The target is a DUF4936 domain-containing protein from Burkholderiales.

Target sequence: MIDLYIYYQVREEHAPVLQGLVTGMQARLSQEHGVPGQLKRRPGSKDGMLTWMEVYPATPDGFQFALDSAVLDAGLPAWTAGPRHTEIFMDLPPCA

Starting antibody Fv, numbered sequentially along each chain: VH: QITLKESGPTLVKPTQTLTLTCTFSGFSLSASNIEVSWIRQPPGKALEWLASIWGDDYKRNNPSLKSRLTVTKDTSKNQVVLTMTNMDPVDTATYYCARFGIGPDTAIGFDVWGQGTLVTVSS VL: DIQMTQSPSSLSTSVGDRVTITCRASQGINNFLAWYQQKPGKAPKLLIYAASNLQSGVASRFSGSGSGTDFTFTISSLQPEDVATYFCQQLLALPFTFGQGTKLEIK

Predicted structure:
């Protein structure tokens, strides 16, 4: 199982619209795939820009494809100020 | 008192490159996060969104035309420039530049338009 | 791409009549819909945003309603100056797509 961390830039004036779109998308993904998404931001802003992070823990196989499709269906590219950057993590093996 | 105005050639031959300039006043592409788009309308047909550029130089293109379009800006001259390669008679249209408006929690749409410039592509 | 289908393609009616134009999106667009008026040889003018909000400076006889996929634009009492082509546009997803338009004429 992998954890997905996706971050991107958001213009301050777009943030209220984008928050509704992202949280709606995450609710649908939680219902359909059982993955409880989170939405976080970096403290503060710079030159009218925010940094947001979506977090999807313990994703099943195929979830990243479902997420990519949901991102397009929710219209997120029209409302972000740059590309989505994806980081992938997994649990460390247990100690012996 | 926001204005936009398109300028450039009105006649272009097939295969040539079209360059159009949008000159604007009453706003800045800086930290106000204004987005300017190019939109075209073939005679008697629907409008088609082409490309946009943000104040931080982030650009988006209509996927159907991605390889042919370039949008740039010159903030010091209050200008946005569209370049479209390999022109064809089907590209004959009125070309507009327009500003995208945002409300407190919603999209407004293209709330300020230039007057448009007709570009004819023929030999 | 999200397809925007308008109905009717043209409409001829009398001054004072109520005018109704519909727009359907090929997928849900929430309330991310705008209505424009375009007179011959002129740039479009924004009338309605977010499906139902009247743009500043637009006459109160214009209104819009709907959400999701089905949207309606209404002129409560047609005036002579309302002769134009009207079209919708979705603003949820790129590319922002426009309806083909409805040409409104007076009998």
């Amino acid at each position: 199982m992998i954890d997905l961390y996706i971050y991107y830039q958001v213009r301050e004036e777009h943030a209220p619209v984008l928050q509704g779109l992202v949280t709606g998308m995450q609710a649908r993904l939680s219902q359909e795939h059982g993955v409880p998404g989170q939405l976080k931001r970096r403290p503060g802003s710079k030159d009218g820009m925010l940094t947001w992070m979506e977090v999807y823990p313990a994703t099943p196989d195929g979830f990243q494809f479902a997420l990519d499709s949901a991102v397009l269906d929710a219209g997120l590219p029209a409302w972000t100020a740059g590309p989505r950057h994806t980081e992938i993590f997994m649990d460390l093996p247990p100690c012996a | 008192q926001i204005t936009l105005k398109e300028s450039g050639p009105t006649l272009v031959k097939p295969t040539q490159t079209l360059t159009l300039t949008c000159t604007f006043s009453g706003f800045s592409l800086s930290a106000s996060n204004i987005e300017v788009s190019w939109i075209r309308q073939p005679p008697g047909k629907a409008l088609e969104w082409l490309a946009s550029i943000w104040g931080d130089d982030y650009k988006r293109n209509n996927p159907s035309l991605k390889s042919r379009l370039t949008v740039t800006k010159d903030t010091s001259k209050n200008q946005v420039v569209l370049t479209m390669t390999n022109m064809d008679p089907v590209d004959t249209a009125t070309y507009y530049c327009a500003r995208f408006g945002i409300g407190p929690d919603t999209a407004i749409g293209f709330d300020v338009w230039g007057q448009g410039t007709l570009v004819t592509v023929s030999s | 791409d999200i397809q925007m289908t308008q109905s009717p393609s043209s409409l001829s009616t009398s001054v004072g009549d109520r005018v109704t134009i519909t727009c359907r999106a090929s997928q849900g667009i929430n309330n991310f819909l705008a209505w424009y008026q375009q007179k011959p040889g002129k740039a479009p003018k924004l009338l309605i945003y977010a499906a139902s909000n009247l743009q500043s400076g637009v006459a109160s006889r214009f209104s819009g309603s709907g959400s999701g996929t089905d949207f309606t634009f209404t002129i409560s009492s047609l005036q002579p100056e309302d002769v134009a082509t009207y079209f919708c546009q979705q603003l949820l997803a790129l590319p922002f797509t426009f309806g083909q338009g409805t040409k409104l004429e007076i009998k």

Every structure and binding outcome described here is a computational prediction, not a measurement.

## Trial 1: light-chain A93N

Light-chain A93N, in CDR-L3, leaves predicted binding about the same. Ala93 only grazes the target's Gly75 and Ala78, whereas the asparagine amide forms a hydrogen bond to the backbone of target Leu72. Such a bond may do little more than replace one with water. The starting design remains the current lead.

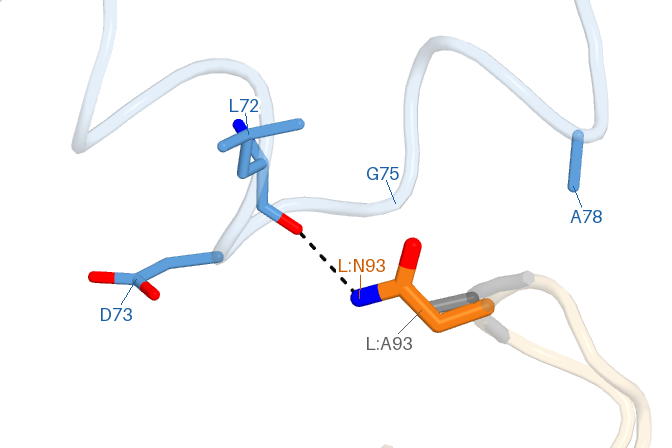
Light-chain A93N, with the old side chain in gray, the new one in orange, and target Leu72, Asp73, Gly75 and Ala78 in blue. In every panel, a dashed line is a polar contact in that particular model; the discussion ignores those that don't recur across predictions.

## Trial 2: heavy-chain S32G

With heavy-chain S32G, in CDR-H1, the modelled interaction is essentially unchanged. Ser32 brushes target Glu13, while Gly32 uses its own backbone to hydrogen-bond to target Arg11. The serine side chain appears dispensable, but removing it brings no clear gain, so it stays.

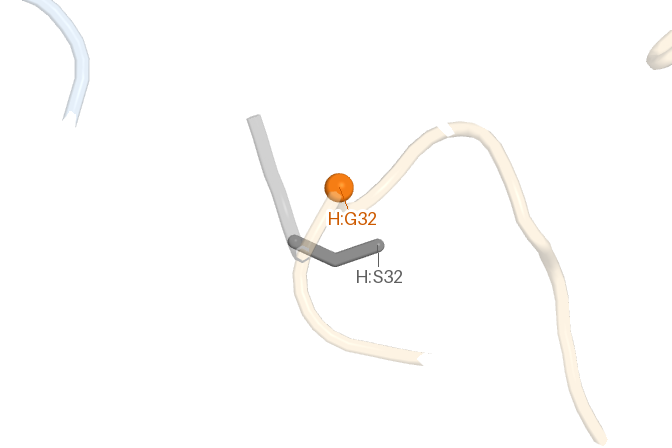
Heavy-chain S32G, with no target residue near enough to be drawn.

## Trial 3: light-chain L91F

Light-chain L91F, in CDR-L3, is predicted to bind about as well as the current lead. Leu91 only just reaches target Trp79, and the larger phenylalanine rests against it. Aromatic packing often helps, and the contacts do not explain why it adds so little here. Leu91 is kept.

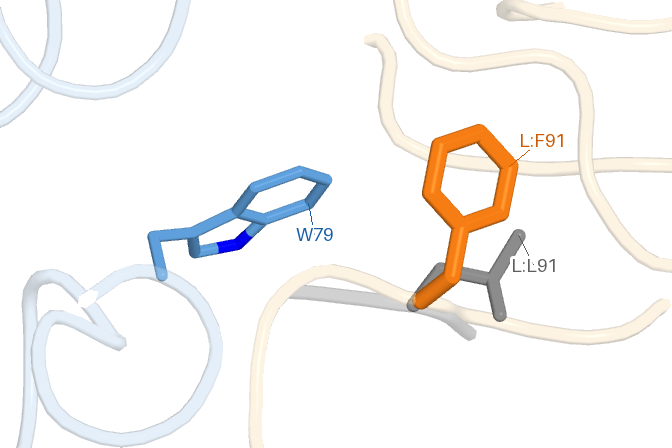
Light-chain L91F beside target Trp79.

## Trial 4: heavy-chain N33K

Heavy-chain N33K, in CDR-H1, is predicted to strengthen binding greatly. Asn33 lies against target Glu13 and hydrogen-bonds to it. Lys33 keeps the packing and trades the hydrogen bond for a salt bridge with target Glu12. A long, positively charged side chain plausibly suits these adjacent acidic residues better than a short, neutral amide. This variant becomes the current lead.

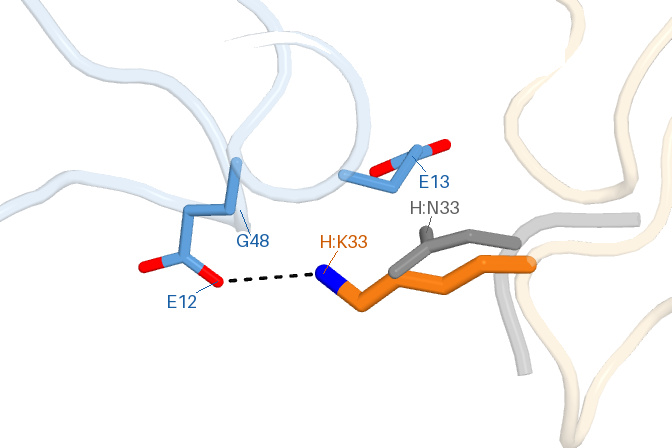
Heavy-chain N33K with target Glu12, Glu13 and Gly48, the old binder superimposed on the new pose.

## Trial 5: heavy-chain W54R/R60Q

The CDR-H2 pair heavy-chain W54R/R60Q is predicted to weaken binding greatly. Trp54 packs against target Arg11 and His14. Arg54 lies against target Arg11 and Glu13 and forms a salt bridge with the latter, but it gives up His14 and puts a positive charge beside that of Arg11.

At position 60, glutamine preserves arginine's hydrogen bond to the backbone of target Ala78. Repulsion and lost packing at position 54 are therefore the likelier causes, although neither mutation is tested alone. Both are dropped.

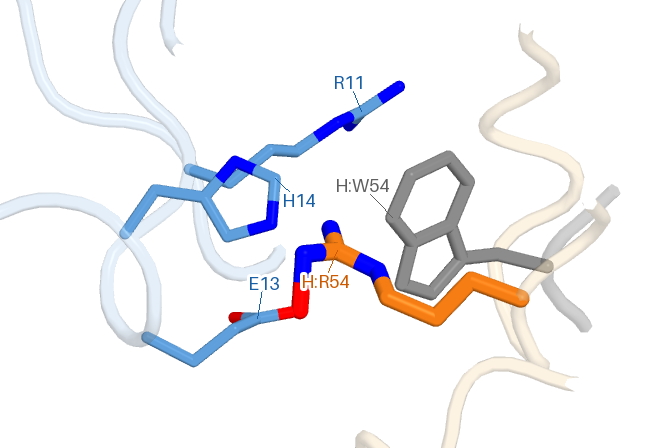
Heavy-chain W54R among target Arg11, Glu13 and His14.

## Trial 6: heavy-chain P104Y/D105N

Heavy-chain P104Y/D105N, in CDR-H3, underperforms the current lead in silico. Pro104 and Asp105 skim target Pro16 and Val17, respectively, and their replacements both settle against Pro16. Meanwhile, heavy-chain Ile102 loses its packing against target His14. The new contacts may come at the expense of the loop's fit elsewhere, and the pair is not kept.

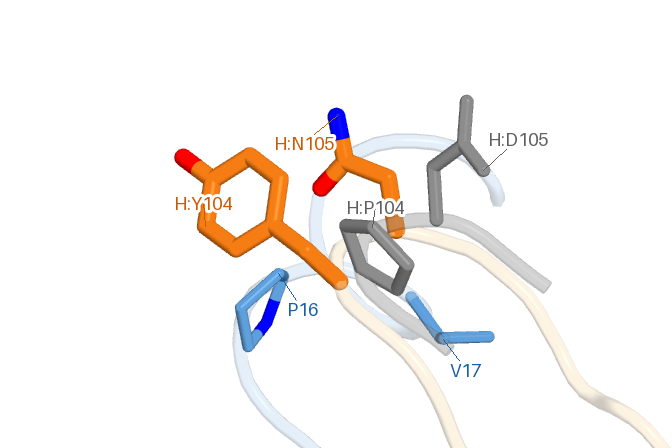
Heavy-chain P104Y/D105N with target Pro16 and Val17.

## Trial 7: heavy-chain W54Q

The modelled interaction gets weaker with heavy-chain W54Q. Glutamine stays against target Arg11 and adds a hydrogen bond to it, while heavy-chain Arg60 gains packing against target Ala78. However, tryptophan's packing against target His14 is gone. This suggests that nonpolar coverage of the patch is worth more than an added polar bond. The current lead keeps Trp54.

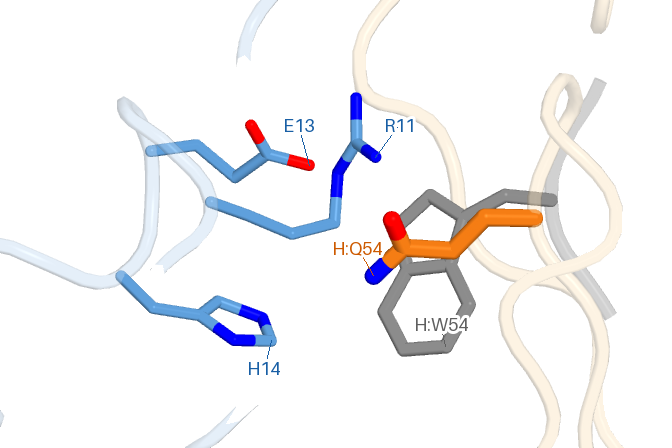
Heavy-chain W54Q facing target Arg11, Glu13 and His14.

## Trial 8: heavy-chain K33D

Heavy-chain K33D is predicted to diminish binding sharply. Aspartate still lies against target Glu13, but it loses lysine's salt bridge with target Glu12 and brings a negative charge close to Glu13. Alongside the gain from asparagine to lysine, this points to a preference for positive charge at this position. Lys33 stays.

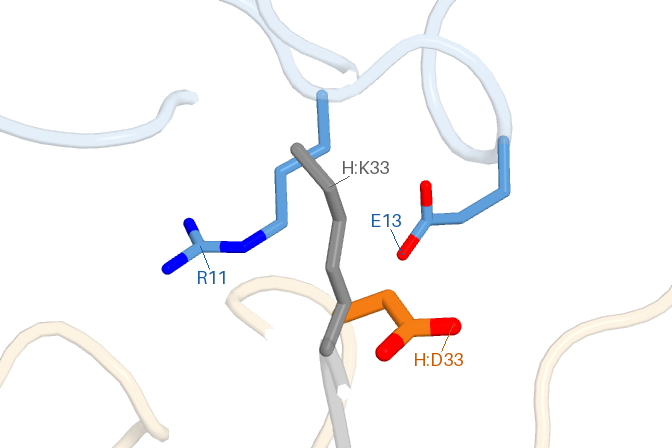
Heavy-chain K33D with target Arg11 and Glu13, the old binder superimposed on the new pose.

## Trial 9: light-chain Q27Y

Light-chain Q27Y, in CDR-L1, makes no appreciable difference to predicted binding. Gln27 has glancing contact with target Leu72 and Asp73, and tyrosine merely brushes Asp73. The position seems too peripheral for a larger ring to matter, and the mutation is set aside.

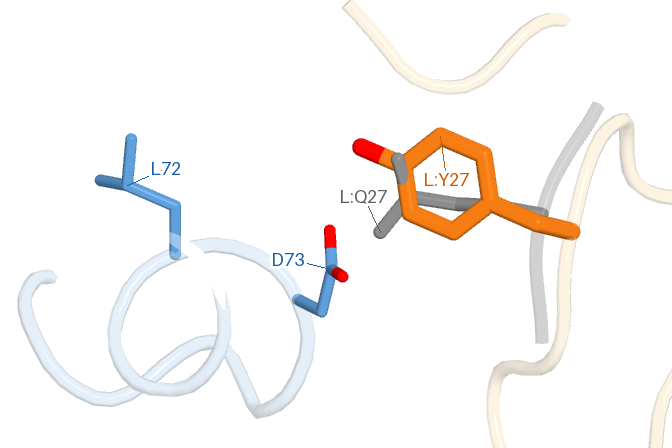
Light-chain Q27Y near target Leu72 and Asp73.

## Trial 10: light-chain A93S

Light-chain A93S performs on a par with the current lead in silico. Serine retains alanine's faint contact with target Gly75 and Ala78 and just reaches Leu72. Since asparagine is also neutral here, the position appears tolerant of modest polar substitutions. Ala93 is retained.

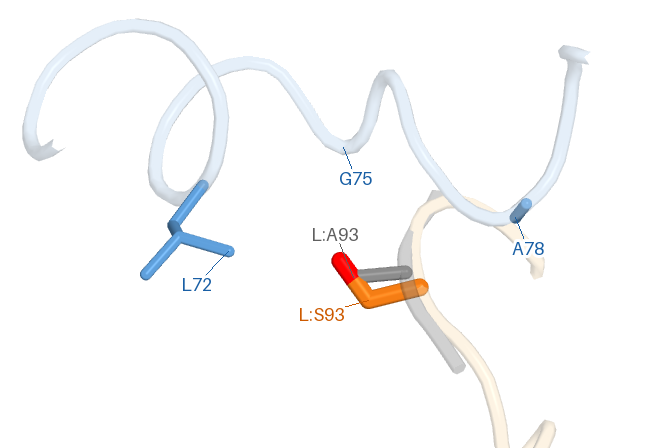
Light-chain A93S with target Leu72, Gly75 and Ala78.

## Trial 11: heavy-chain W54L

Heavy-chain W54L is predicted to boost binding. Leucine keeps tryptophan's packing against target Arg11 and His14 and extends it to Glu13, while heavy-chain Glu35 gains a hydrogen bond to His14. There are costs: heavy-chain Asp56 loses its salt bridge with Arg11, and light-chain Phe96 no longer packs against target Ala78.

Even charged and polar residues offer carbon surfaces to pack against. A compact hydrophobic side chain may fit these better than a broad indole ring, while leaving room for Glu35 to reach His14. Leu54 joins Lys33 in the current lead.

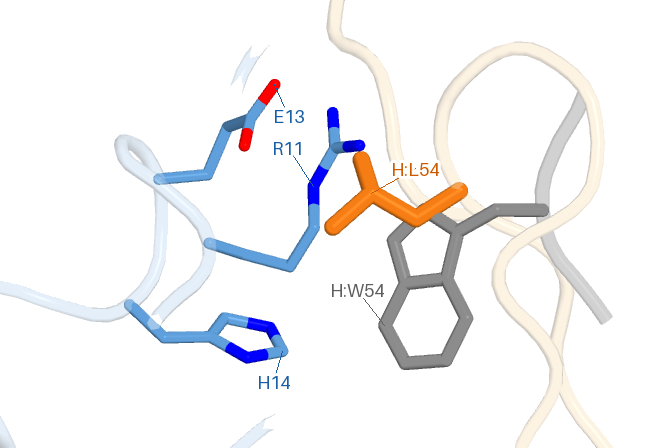
Heavy-chain W54L among target Arg11, Glu13 and His14.

## Trial 12: heavy-chain I102L/light-chain N30K

The variant carrying heavy-chain I102L/light-chain N30K is predicted to bind better. In the current lead, Ile102 of CDR-H3 makes only light contact with target Glu13, His14, Val17 and Trp79. Leucine, which branches farther from the backbone, packs against Glu13 and Trp79.

In CDR-L1, Asn30 grazes target Leu21, whereas Lys30 lies against Leu21 and Ala74, presumably through its long carbon chain. Its charge also comes close to that of target Arg28. The added packing seems to outweigh any repulsion, but the gain cannot be assigned to either mutation alone. Both enter the current lead.

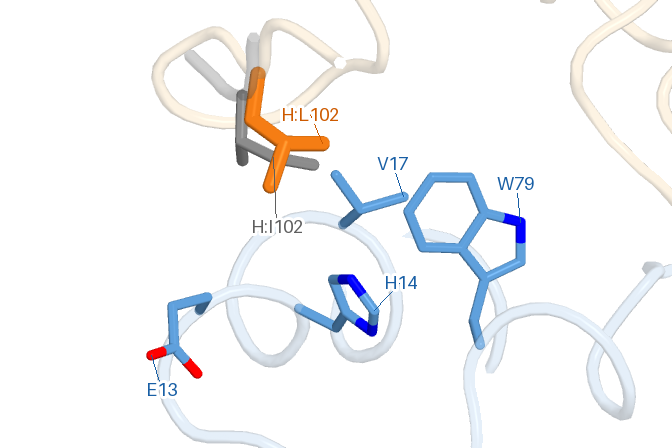
Heavy-chain I102L with target Glu13, His14, Val17 and Trp79.

## Trial 13: heavy-chain F100V/A107H

With heavy-chain F100V/A107H, in CDR-H3, the modelled interaction gets far weaker. Phe100 and Ala107 both rest against target Trp79, and neither replacement holds a lasting contact with the target. Heavy-chain Ile108 gains packing against target Val17 and Trp79, evidently without making up the loss. Valine may be too short, histidine too bulky or polar, or both. The pair is discarded.

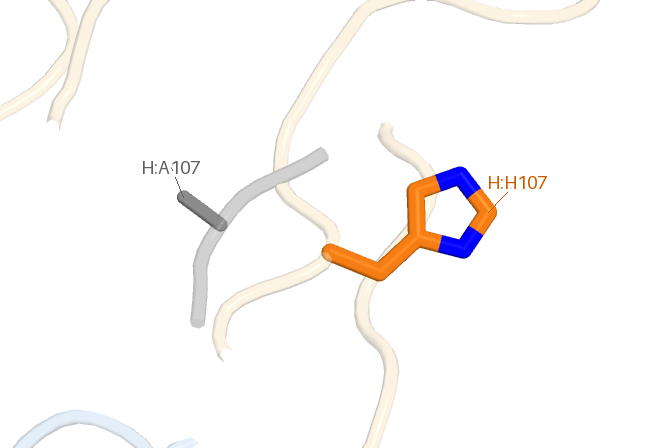
Heavy-chain A107H, the old binder superimposed on the new pose, with no target residue near enough to be drawn.

## Trial 14: heavy-chain S32N

Predicted binding holds about level with heavy-chain S32N. Neither serine nor asparagine consistently touches the target in this background. The neighboring heavy-chain Lys33 comes near the positive charge of target Arg11, with no evident net penalty. The current lead is unchanged.

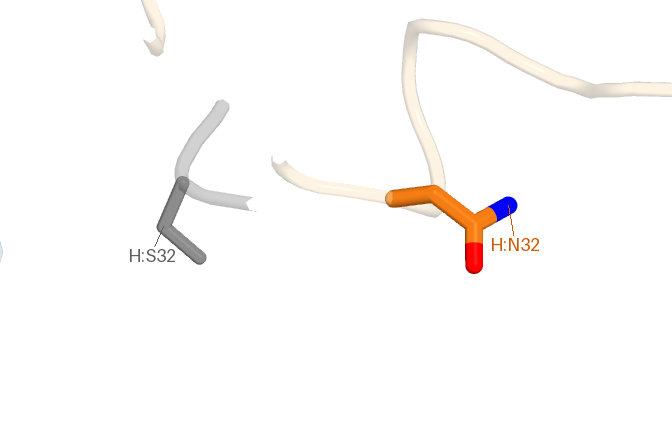
Heavy-chain S32N, the old binder superimposed on the new pose, with no target residue within drawing range.

## Trial 15: heavy-chain D105S

Heavy-chain D105S is predicted neither to strengthen nor to weaken binding appreciably. Aspartate and serine both skim target Pro16 and Val17. These nonpolar side chains offer no partner for a charge, which may be why removing it matters so little. Asp105 stays.

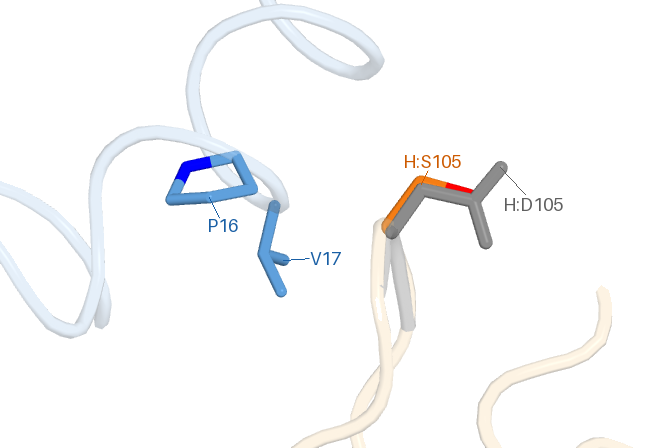
Heavy-chain D105S beside target Pro16 and Val17.

## Trial 16: heavy-chain T106E

Heavy-chain T106E, in CDR-H3, roughly matches the current lead in silico. Threonine and glutamate each make only marginal contact with target Val17, so the added charge probably remains in solvent. The mutation is not carried forward.

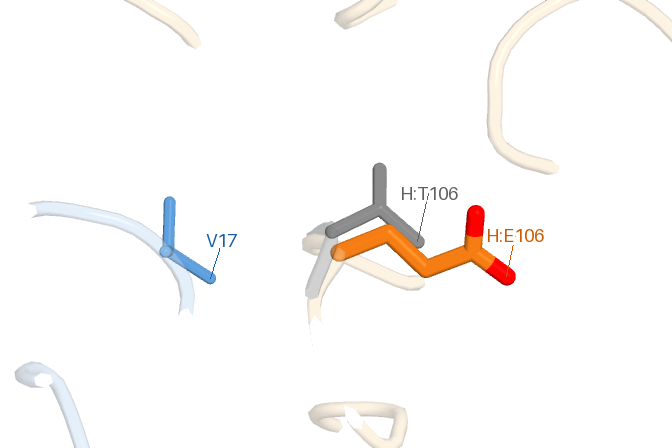
Heavy-chain T106E near target Val17.

## Trial 17: heavy-chain L54K

Heavy-chain L54K is predicted to bind far worse. Leu54 covers target Arg11, Glu13 and His14, but the lysine variant cannot be placed reliably on the target, so its contacts are unknown. Repulsion from Arg11 would be consistent with the arginine variant at this position, though that remains conjecture. Leu54 is kept.

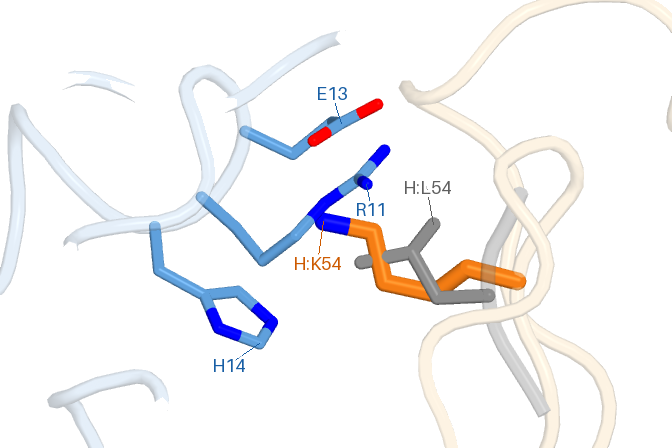
Heavy-chain L54K with target Arg11, Glu13 and His14, the variant superimposed on the earlier design's pose.

## Trial 18: heavy-chain L54G/G55A

Heavy-chain L54G/G55A, in CDR-H2, underperforms in silico by a wide margin. Without a side chain, Gly54 loses leucine's packing against target Arg11, Glu13 and His14. Position 55 goes from brushing Arg11 to hydrogen-bonding with it through the alanine backbone.

Other contacts shift too. Heavy-chain Tyr58 gains packing against target His14, and light-chain Phe96 against target Ala78, while heavy-chain Phe100 loses its packing against target Trp79, and light-chain Lys30 against target Ala74. Removing leucine plausibly unsettles the wider interface, although G55A may contribute. Neither mutation is kept.

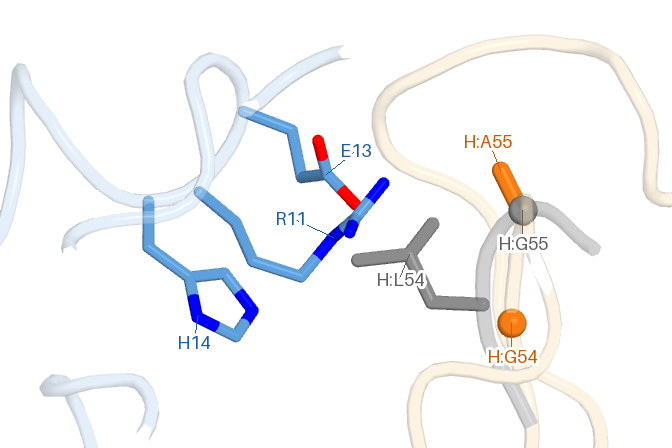
Heavy-chain L54G/G55A with target Arg11, Glu13 and His14.

## The resulting design

The best design overall is that of trial 12, carrying heavy-chain N33K/W54L/I102L and light-chain N30K. It is predicted to bind far better than the starting design, and its interface is modelled with confidence.

Final sequences: VH: QITLKESGPTLVKPTQTLTLTCTFSGFSLSASKIEVSWIRQPPGKALEWLASILGDDYKRNNPSLKSRLTVTKDTSKNQVVLTMTNMDPVDTATYYCARFGLGPDTAIGFDVWGQGTLVTVSS VL: DIQMTQSPSSLSTSVGDRVTITCRASQGIKNFLAWYQQKPGKAPKLLIYAASNLQSGVASRFSGSGSGTDFTFTISSLQPEDVATYFCQQLLALPFTFGQGTKLEIK

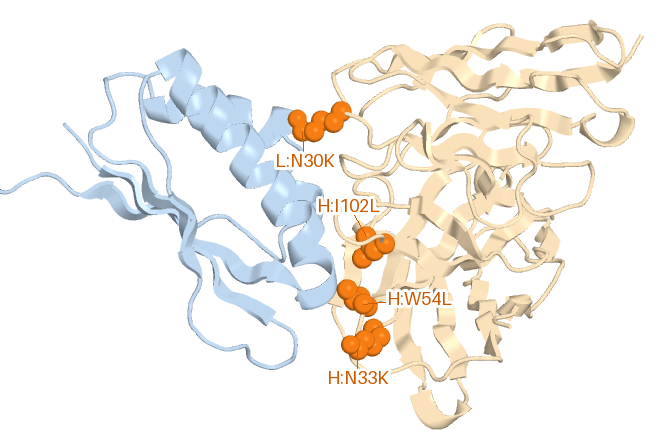
The whole final complex, with the target in pale blue, the binder in pale orange and side chains that differ from the start as orange spheres.

## What the predictions favor

The predictions favor hydrophobic packing around target Trp79, supplied by heavy-chain Phe100, Leu102 and the small Ala107, together with light-chain Phe32. Light-chain Lys30, Leu92 and Leu94 extend this coverage across target Leu21, Ala74 and Ala78. Heavy-chain Tyr58 and Arg60 add hydrogen bonds to the target backbone at Thr80 and Ala78, respectively.

Against target Arg11, Glu13 and His14, heavy-chain position 54 does best with a medium-sized hydrophobic side chain, with heavy-chain Glu35 bonding to His14. Leucine outperforms tryptophan in silico, and tryptophan outperforms glutamine. Heavy-chain position 33 favors lysine near the target's acidic Glu12 and Glu13, although its salt bridge is not among the final model's main contacts.

The changes to avoid are a negative charge at heavy-chain 33, a positive or polar side chain at heavy-chain 54, and combinations that remove that side chain or strip the Phe100 and Ala107 packing from target Trp79. Joint substitution of heavy-chain 104 and 105 with tyrosine and asparagine is also disfavored. The single mutations tried at heavy-chain 32, 105 and 106 and light-chain 27, 91 and 93 leave predicted binding about level, even when they add a contact.